A binder for this site on a PqqD family protein from Actinomycetota has two kinds of chemistry to satisfy. The site consists mostly of β-strands, whose exposed aliphatic and aromatic side chains lie among serines, a glutamine, an arginine and open backbone groups. Covering the greasy parts displaces water, but any polar group buried along with them needs a new hydrogen-bond partner.

Target sequence: MNLADKSRPAPRGRVTRMAMKLRDSGLSWQVVDDDVVVLDLDGSVYFRVNGTGRVLWERLQQPATVDELVAELTGNYDVDEAQARADVEAFLGDLRTRDLIEDA

Starting nanobody (VHH): EVQLVESGGGLVQPGRSLTLSCAASGFDFNDTLFGWYRQAPGKQRELVAAIILSITLYADSVKGRFTISRDNAKNSIYLQMNSLRPEDTALYYCAAGEEGETEKYWGQGTQVTVSS

Computed backbone of the complex, before any changes:
Amino acid sequence: MNLADKSRPAPRGRVTRMAMKLRDSGLSWQVVDDDVVVLDLDGSVYFRVNGTGRVLWERLQQPATVDELVAELTGNYDVDEAQARADVEAFLGDLRTRDLIEDA
Amino acid sequence: EVQLVESGGGLVQPGRSLTLSCAASGFDFNDTLFGWYRQAPGKQRELVAAIILSITLYADSVKGRFTISRDNAKNSIYLQMNSLRPEDTALYYCAAGEEGETEKYWGQGTQVTVSS
């Protein structure tokens, strides 16, 4: 006899609970006006991080989970959680594409 | 039109110092990453130092010995090379790139030879 299982979905936070931080080496940055100017030695490029990205950049100097990054935005801006999460995921996607972030 | 012209290379003894200059015309220094690269015979070109605004980075092999700087009024980028070693012998290039891009403008290079 095989009974149907009505258990709740898997626990929250498997991937989103992994802490991440900025890469330790090959990066230099400085706040200039309201932006962060980043120099990436490995890619031999520079770029600017502005707006909510600056808040996330500064937080990621220490380990942070996705949920902690979302809280950083909702705590600093008038933005709902769903929008903050989308912004965090987009920002993290950009950092991963540039190889600027590592698991902590 | 943009132009990069290196100068200041030469023959020097180990342990001595040399300053390279790069005349960089036609660039917006606030939006341009400048770098010094070097290529020794039989080796691949390697990044030595880079600067954007006041932000600098150095290759490990030159950290503590070399300093990159810029003077916006003179449209110039400098590489101060102290405690020179024979392995610093190379053709040194000034290079420039825009935000989000690799370097696309290159000078002709200036030779540095460190030898007894």

All structures and binding outcomes described here come from computation, not measurement. Residues are numbered sequentially along each chain, not by an antibody scheme.

At the start, the binder's CDR2 covers target V32, V37, L39 and L41, while L33 of CDR1 lies against target L39, V45 and Y46. Binder D31, E99 and G100 make hydrogen bonds at target Y46 and R48. From the framework, Y37 hydrogen-bonds to target S44 and L47 leans on target L41.

The first variant, T32→I/L57→V, leaves predicted affinity about where it is and is not kept. In CDR1, position 32 only grazes target Y46 as either threonine or isoleucine. In CDR2, the shorter valine holds on to target L39 and L41 but no longer reaches L27 and S28, which suggests that those outer contacts contribute little.

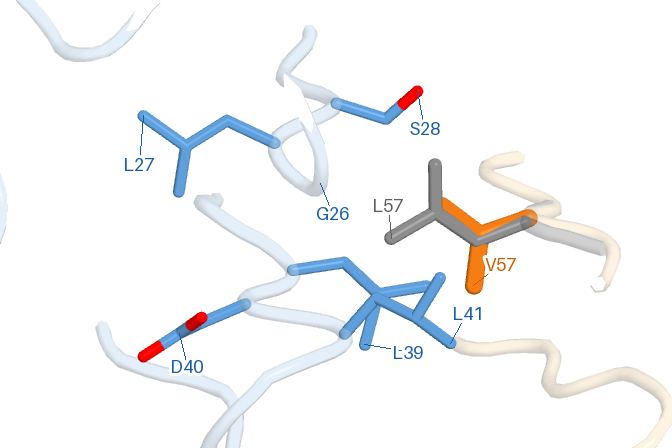
L57→V beside target L27, S28, L39 and L41, with the old side chain gray, the new one orange and target residues blue. The close-ups each come from a single predicted structure, whose polar contacts are dashed; only those that persist from model to model count as bonds in the text.

With S54→R/Y58→H, both in CDR2, the modelled interaction hardly changes, so the starting design stays. Arginine hydrogen-bonds to target Q30 as serine does, and also lays its longer chain against it. Any gain from that packing may be offset by the cost of ordering a flexible side chain. Either ring at binder position 58 merely brushes target L41.

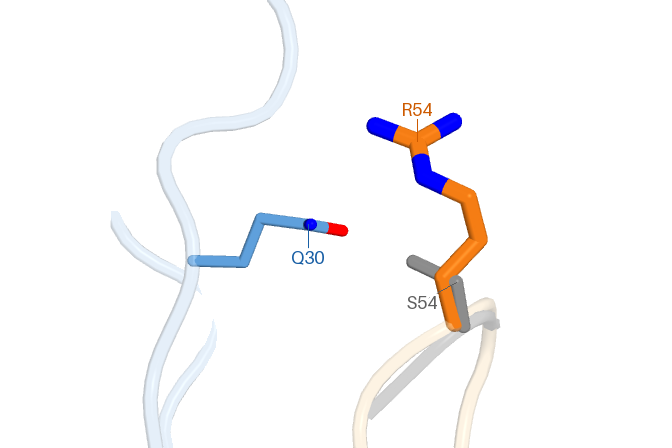
S54→R with target Q30.

The predicted effect of D31→F/E99→D is neutral, and the pair is set aside. In CDR1, phenylalanine trades the salt bridge to target R48 for packing against V37 and R48, while its backbone still bonds to target Y46. In CDR3, aspartate keeps the hydrogen bond to the backbone of target R48 and adds a backbone bond to Y46, but leaves F47. Elsewhere, binder L53 and S54 gain contacts with target Q30 as binder Y37, L47 and A50 lose contacts, so gains and losses may cancel.

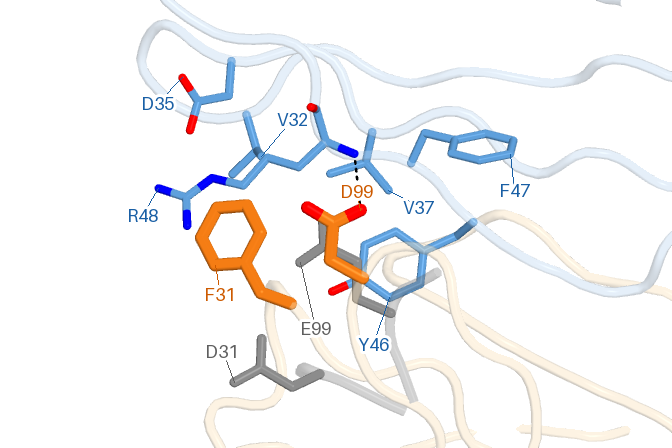
D31→F/E99→D among target V37, Y46, F47 and R48.

G100→F/E101→L, in CDR3, makes predicted affinity fall and is dropped. Binder G100 pairs backbone to backbone with target Y46, whereas binder E101 scarcely meets target S44 and V45. The variant cannot be placed reliably on the target, so its contacts are unknown. Glycine may permit a close main-chain approach that phenylalanine hinders, though the two edits are not separated.

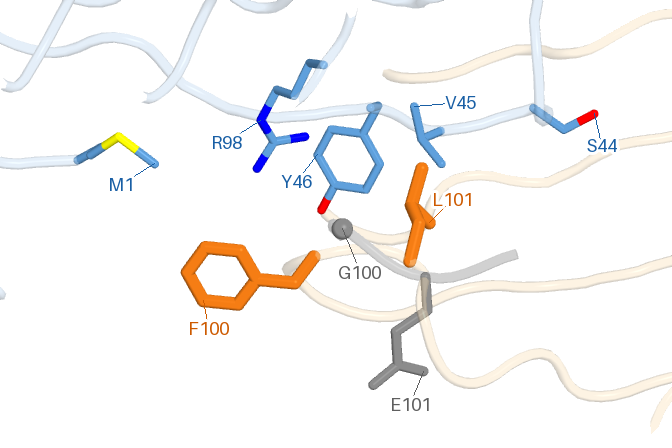
G100→F/E101→L near target S44, V45 and Y46.

For I55→R/G97→Y, the modelled interaction gets weaker than that of the starting design, which remains the best so far. I55 of CDR2 nestles among target S28, W29, Q30, V37 and L39, and G97 of CDR3 just skims target Y46. No dependable bound arrangement emerges after the edits. A charge would plausibly be unwelcome in the largely nonpolar niche of the isoleucine, but crowding by the tyrosine could also be responsible.

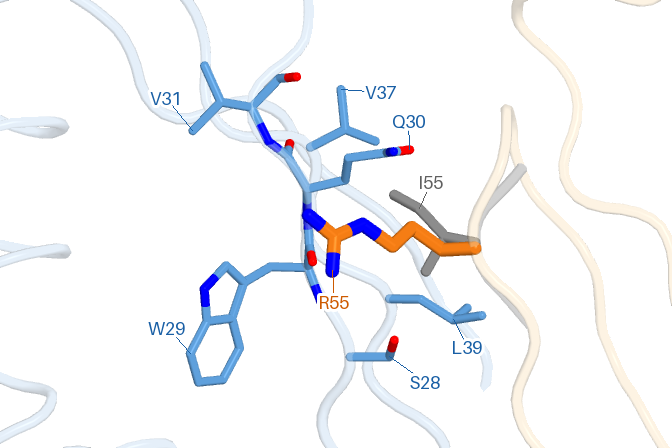
I55→R, laid onto the earlier design's pose, with target S28, W29, Q30, V37 and L39.

D31→E/G97→A makes predicted affinity rise, and this variant becomes the best design so far. Glutamate retains the backbone hydrogen bond to target Y46 and the salt bridge with R48, and alanine is as marginal to target Y46 as glycine is. The new contacts come from K104 in CDR3, which now rests on target S44 and hydrogen-bonds to its backbone. A small shift of the loop is a possible cause, but neither edit can be credited alone.

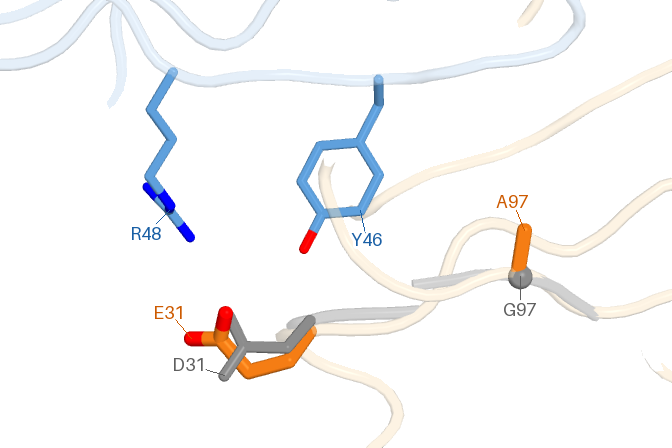
D31→E/G97→A with target Y46 and R48.

On that background, L57→F/E101→Y has no appreciable predicted effect and is not adopted. Binder L57 here spans target G26, L27, S28, L39 and L41, while the rigid phenylalanine ring meets only L41. Binder position 101 stays at the fringe of target S44 and V45, and binder K104 stops packing against S44. Once more, the broad reach of the leucine looks dispensable.

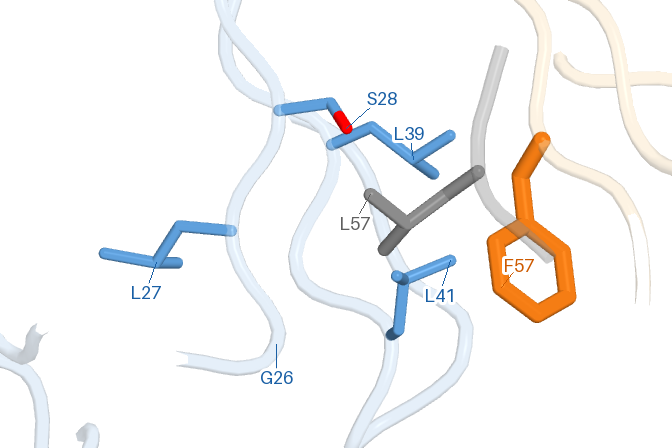
L57→F beside target G26, L27, S28, L39 and L41.

Under L57→N/K104→M, predicted affinity holds level, leaving the best design so far unchanged. Asparagine gives up most of the leucine's packing, keeps target L41 and uses its polar character in a hydrogen bond to target S28. Methionine, which has no side-chain donor, loses both of the lysine's contacts with target S44. Either the new bond compensates or the lost contacts are worth little.

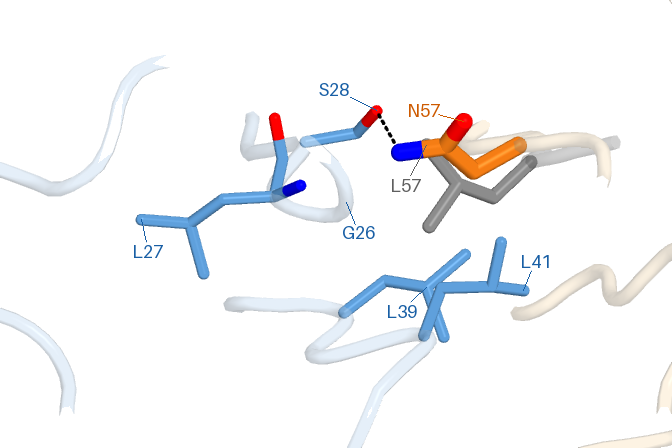
L57→N with target S28, L39, L41 and their neighbours.

With Y58→W/K104→N, the modelled interaction gets much weaker, and both edits are discarded. Tryptophan, like tyrosine, makes only glancing contact with target L41, and asparagine lets go of target S44. Since methionine at binder position 104 loses the same contacts in a neutral variant, the contacts do not explain so large a drop. The bulky indole or the asparagine may disturb the binder's own loops.

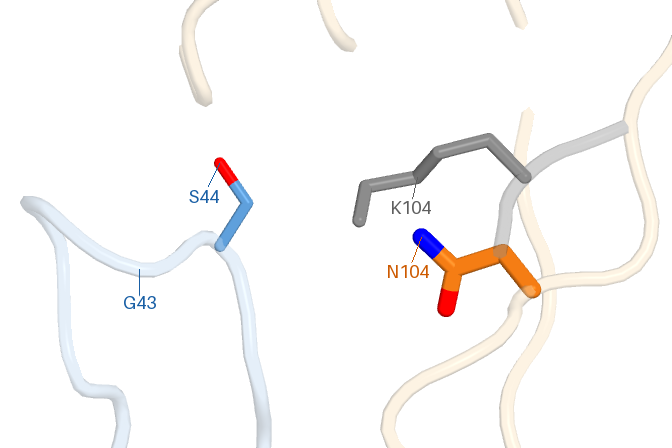
K104→N near target G43 and S44.

The predicted effect of N30→D/E103→F is positive, and both edits are carried forward. In CDR3, E103 has no lasting contact, whereas phenylalanine settles against target S44 as binder K104 withdraws from it. In CDR1, aspartate sits at the edge of target R48, as asparagine does, and also grazes target Y46. The ring's packing and an added negative charge near the arginine are both plausible contributors.

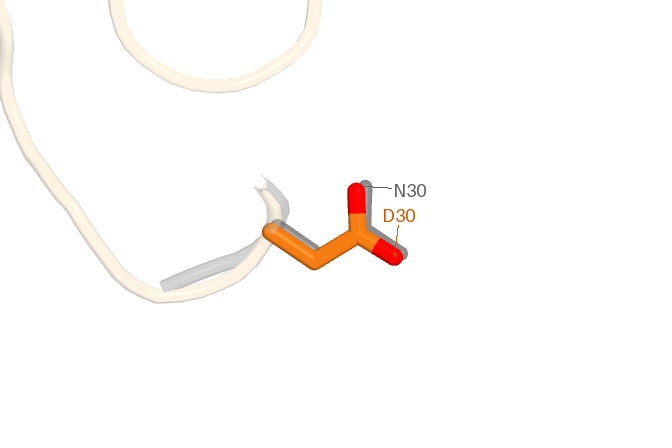
N30→D, with no target residue close enough to be drawn.

I52→F/L53→V, in CDR2, makes predicted affinity fall sharply and is not retained. Phenylalanine touches the same target residues as isoleucine, namely V37, L39 and Y46, but valine loses the leucine's hold on target V32 and V37. Nearby contacts rearrange: binder T56 and L57 gain some, while binder A50 leaves target L39 and binder E99 leaves target F47. Uncovering the two target valines is a likely cost, and accommodating the ring may be another.

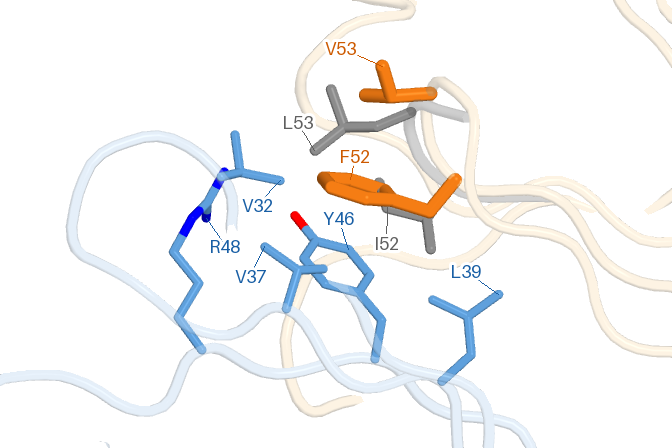
I52→F/L53→V among target V32, V37, L39 and Y46.

T32→F/E99→F has a strongly negative predicted effect, so the best design so far stands. Binder T32 is peripheral to target Y46, but binder E99 lies along target Y46, F47 and R48 and hydrogen-bonds to the R48 backbone. The variant's position on the target is too uncertain to give contacts. Aspartate at position 99 keeps that bond in an earlier, neutral variant, and a phenyl side chain cannot form it. That is one possible cause, alongside the extra bulk at position 32.

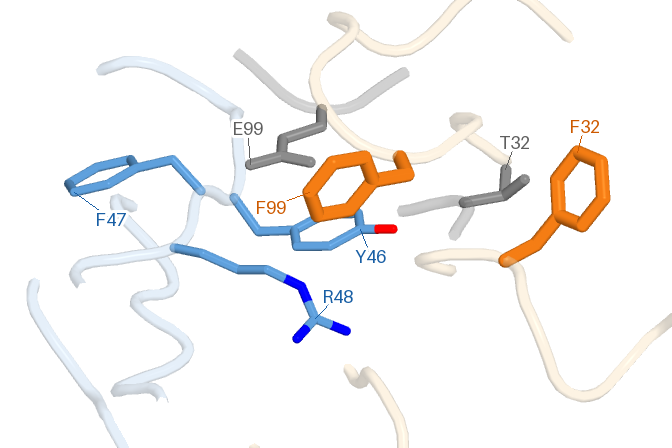
T32→F/E99→F with target Y46, F47 and R48.

After A50→L/I52→L, in CDR2, the modelled interaction gets weaker and the pair is left behind. Leucine at position 50 adds target L41 to the alanine's contact with L39. Leucine at position 52 keeps target V37 and Y46 but loses L39. Both positions remain hydrophobic, so the trouble may lie in how size and branching fit around target L39.

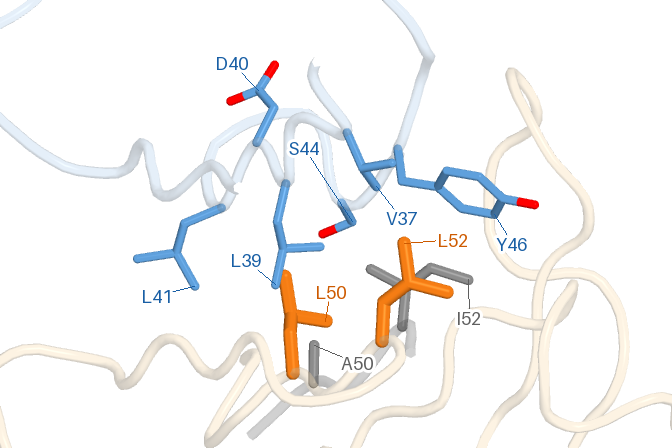
A50→L/I52→L among target V37, L39, L41 and Y46.

With D30→E/F103→L, predicted affinity falls steeply, and neither edit is kept. Glutamate preserves the charge and the faint contact with target R48, losing only a slight touch on Y46. Leucine rests on target S44, as phenylalanine does. These small differences do not account for the result, although the placement of the charge or the flat face of the ring may matter.

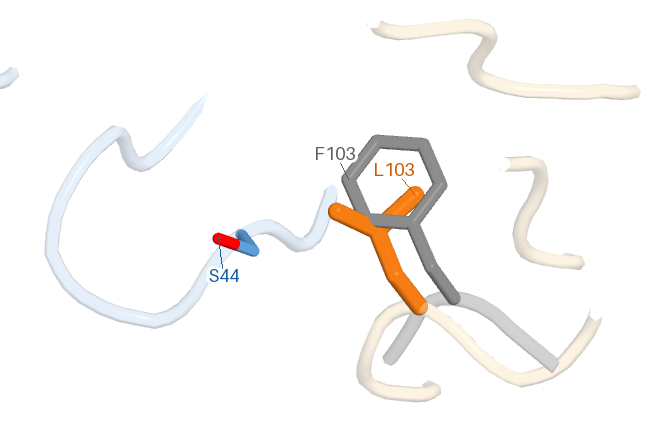
F103→L beside target S44.

With L57→G/Y58→F, the modelled interaction gets stronger, giving a new best design so far. Glycine abandons the leucine's packing on target L27, S28, L39 and L41, remaining only loosely near the latter two, and phenylalanine still just brushes L41. Binder I52 also loses target V37 and L39, and binder E99 loses target F47. The contacts thus offer no explanation for the gain. Glycine may let CDR2 relax, or removing the tyrosine hydroxyl may help.

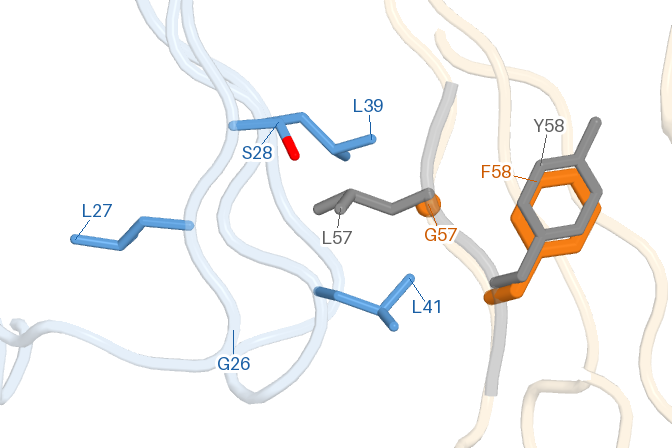
L57→G/Y58→F near target L27, S28, L39 and L41.

E31→M/E101→A leaves predicted affinity essentially unchanged and is not taken up. By this stage binder E31 has no salt bridge to target R48, and methionine preserves its backbone hydrogen bond to target Y46. Alanine, like glutamate, hardly reaches target S44 and V45, while binder L47 and T102 lose contacts with S44. Neither of the removed charges appears essential in this setting.

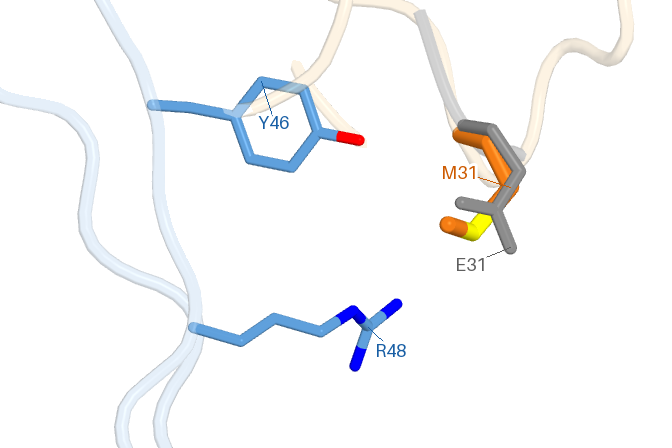
E31→M with target Y46 and R48.

The best design overall carries N30→D/D31→E/L57→G/Y58→F/G97→A/E103→F. Its predicted affinity is far above that of the starting design, and its interface is modelled with confidence.

Final sequence: EVQLVESGGGLVQPGRSLTLSCAASGFDFDETLFGWYRQAPGKQRELVAAIILSITGFADSVKGRFTISRDNAKNSIYLQMNSLRPEDTALYYCAAAEEGETFKYWGQGTQVTVSS

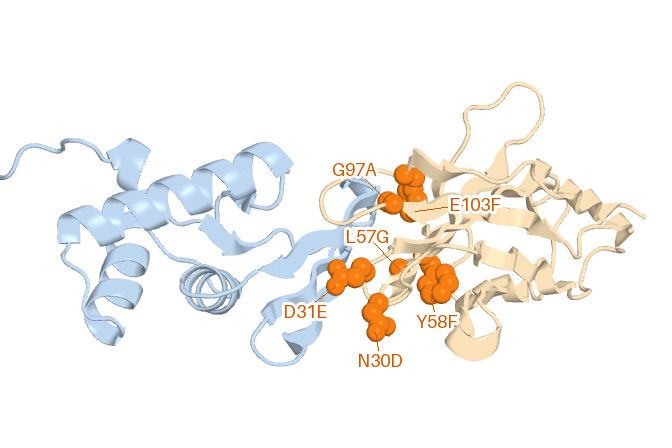
The whole final complex, with the target pale blue, the binder pale orange and the side chains that differ from the start as orange spheres.

The predictions favor a binder that covers this target's hydrophobic strand face with aliphatic side chains. Binder L33 sits on target L39, V45 and Y46, binder A50 on L39, I52 on Y46, and L53 on V32 and V37, while I55 fills the niche beside target W29. Hydrogen bonds surround this core, from binder S54 to target Q30, from binder Y37 and T102 to target S44, and from the backbones of binder E31 and G100 to target Y46. An acidic side chain at binder position 99 suits the backbone of target R48.

At the binder's rim, the favored changes come as pairs whose members are not separated: E31 with A97, D30 with F103, and G57 with F58. Positions 31, 57 and 101 accept varied side chains, and extensive packing at 57 seems unnecessary. The predictions disfavor variants that enlarge or reshape binder positions 50 and 52, shorten 53, put arginine at 55, or bring aromatic bulk to 32, 97, 99 or 100, though each of these is seen only alongside another edit. They also argue against W58 with N104, and against E30 with L103, however conservative that pair looks.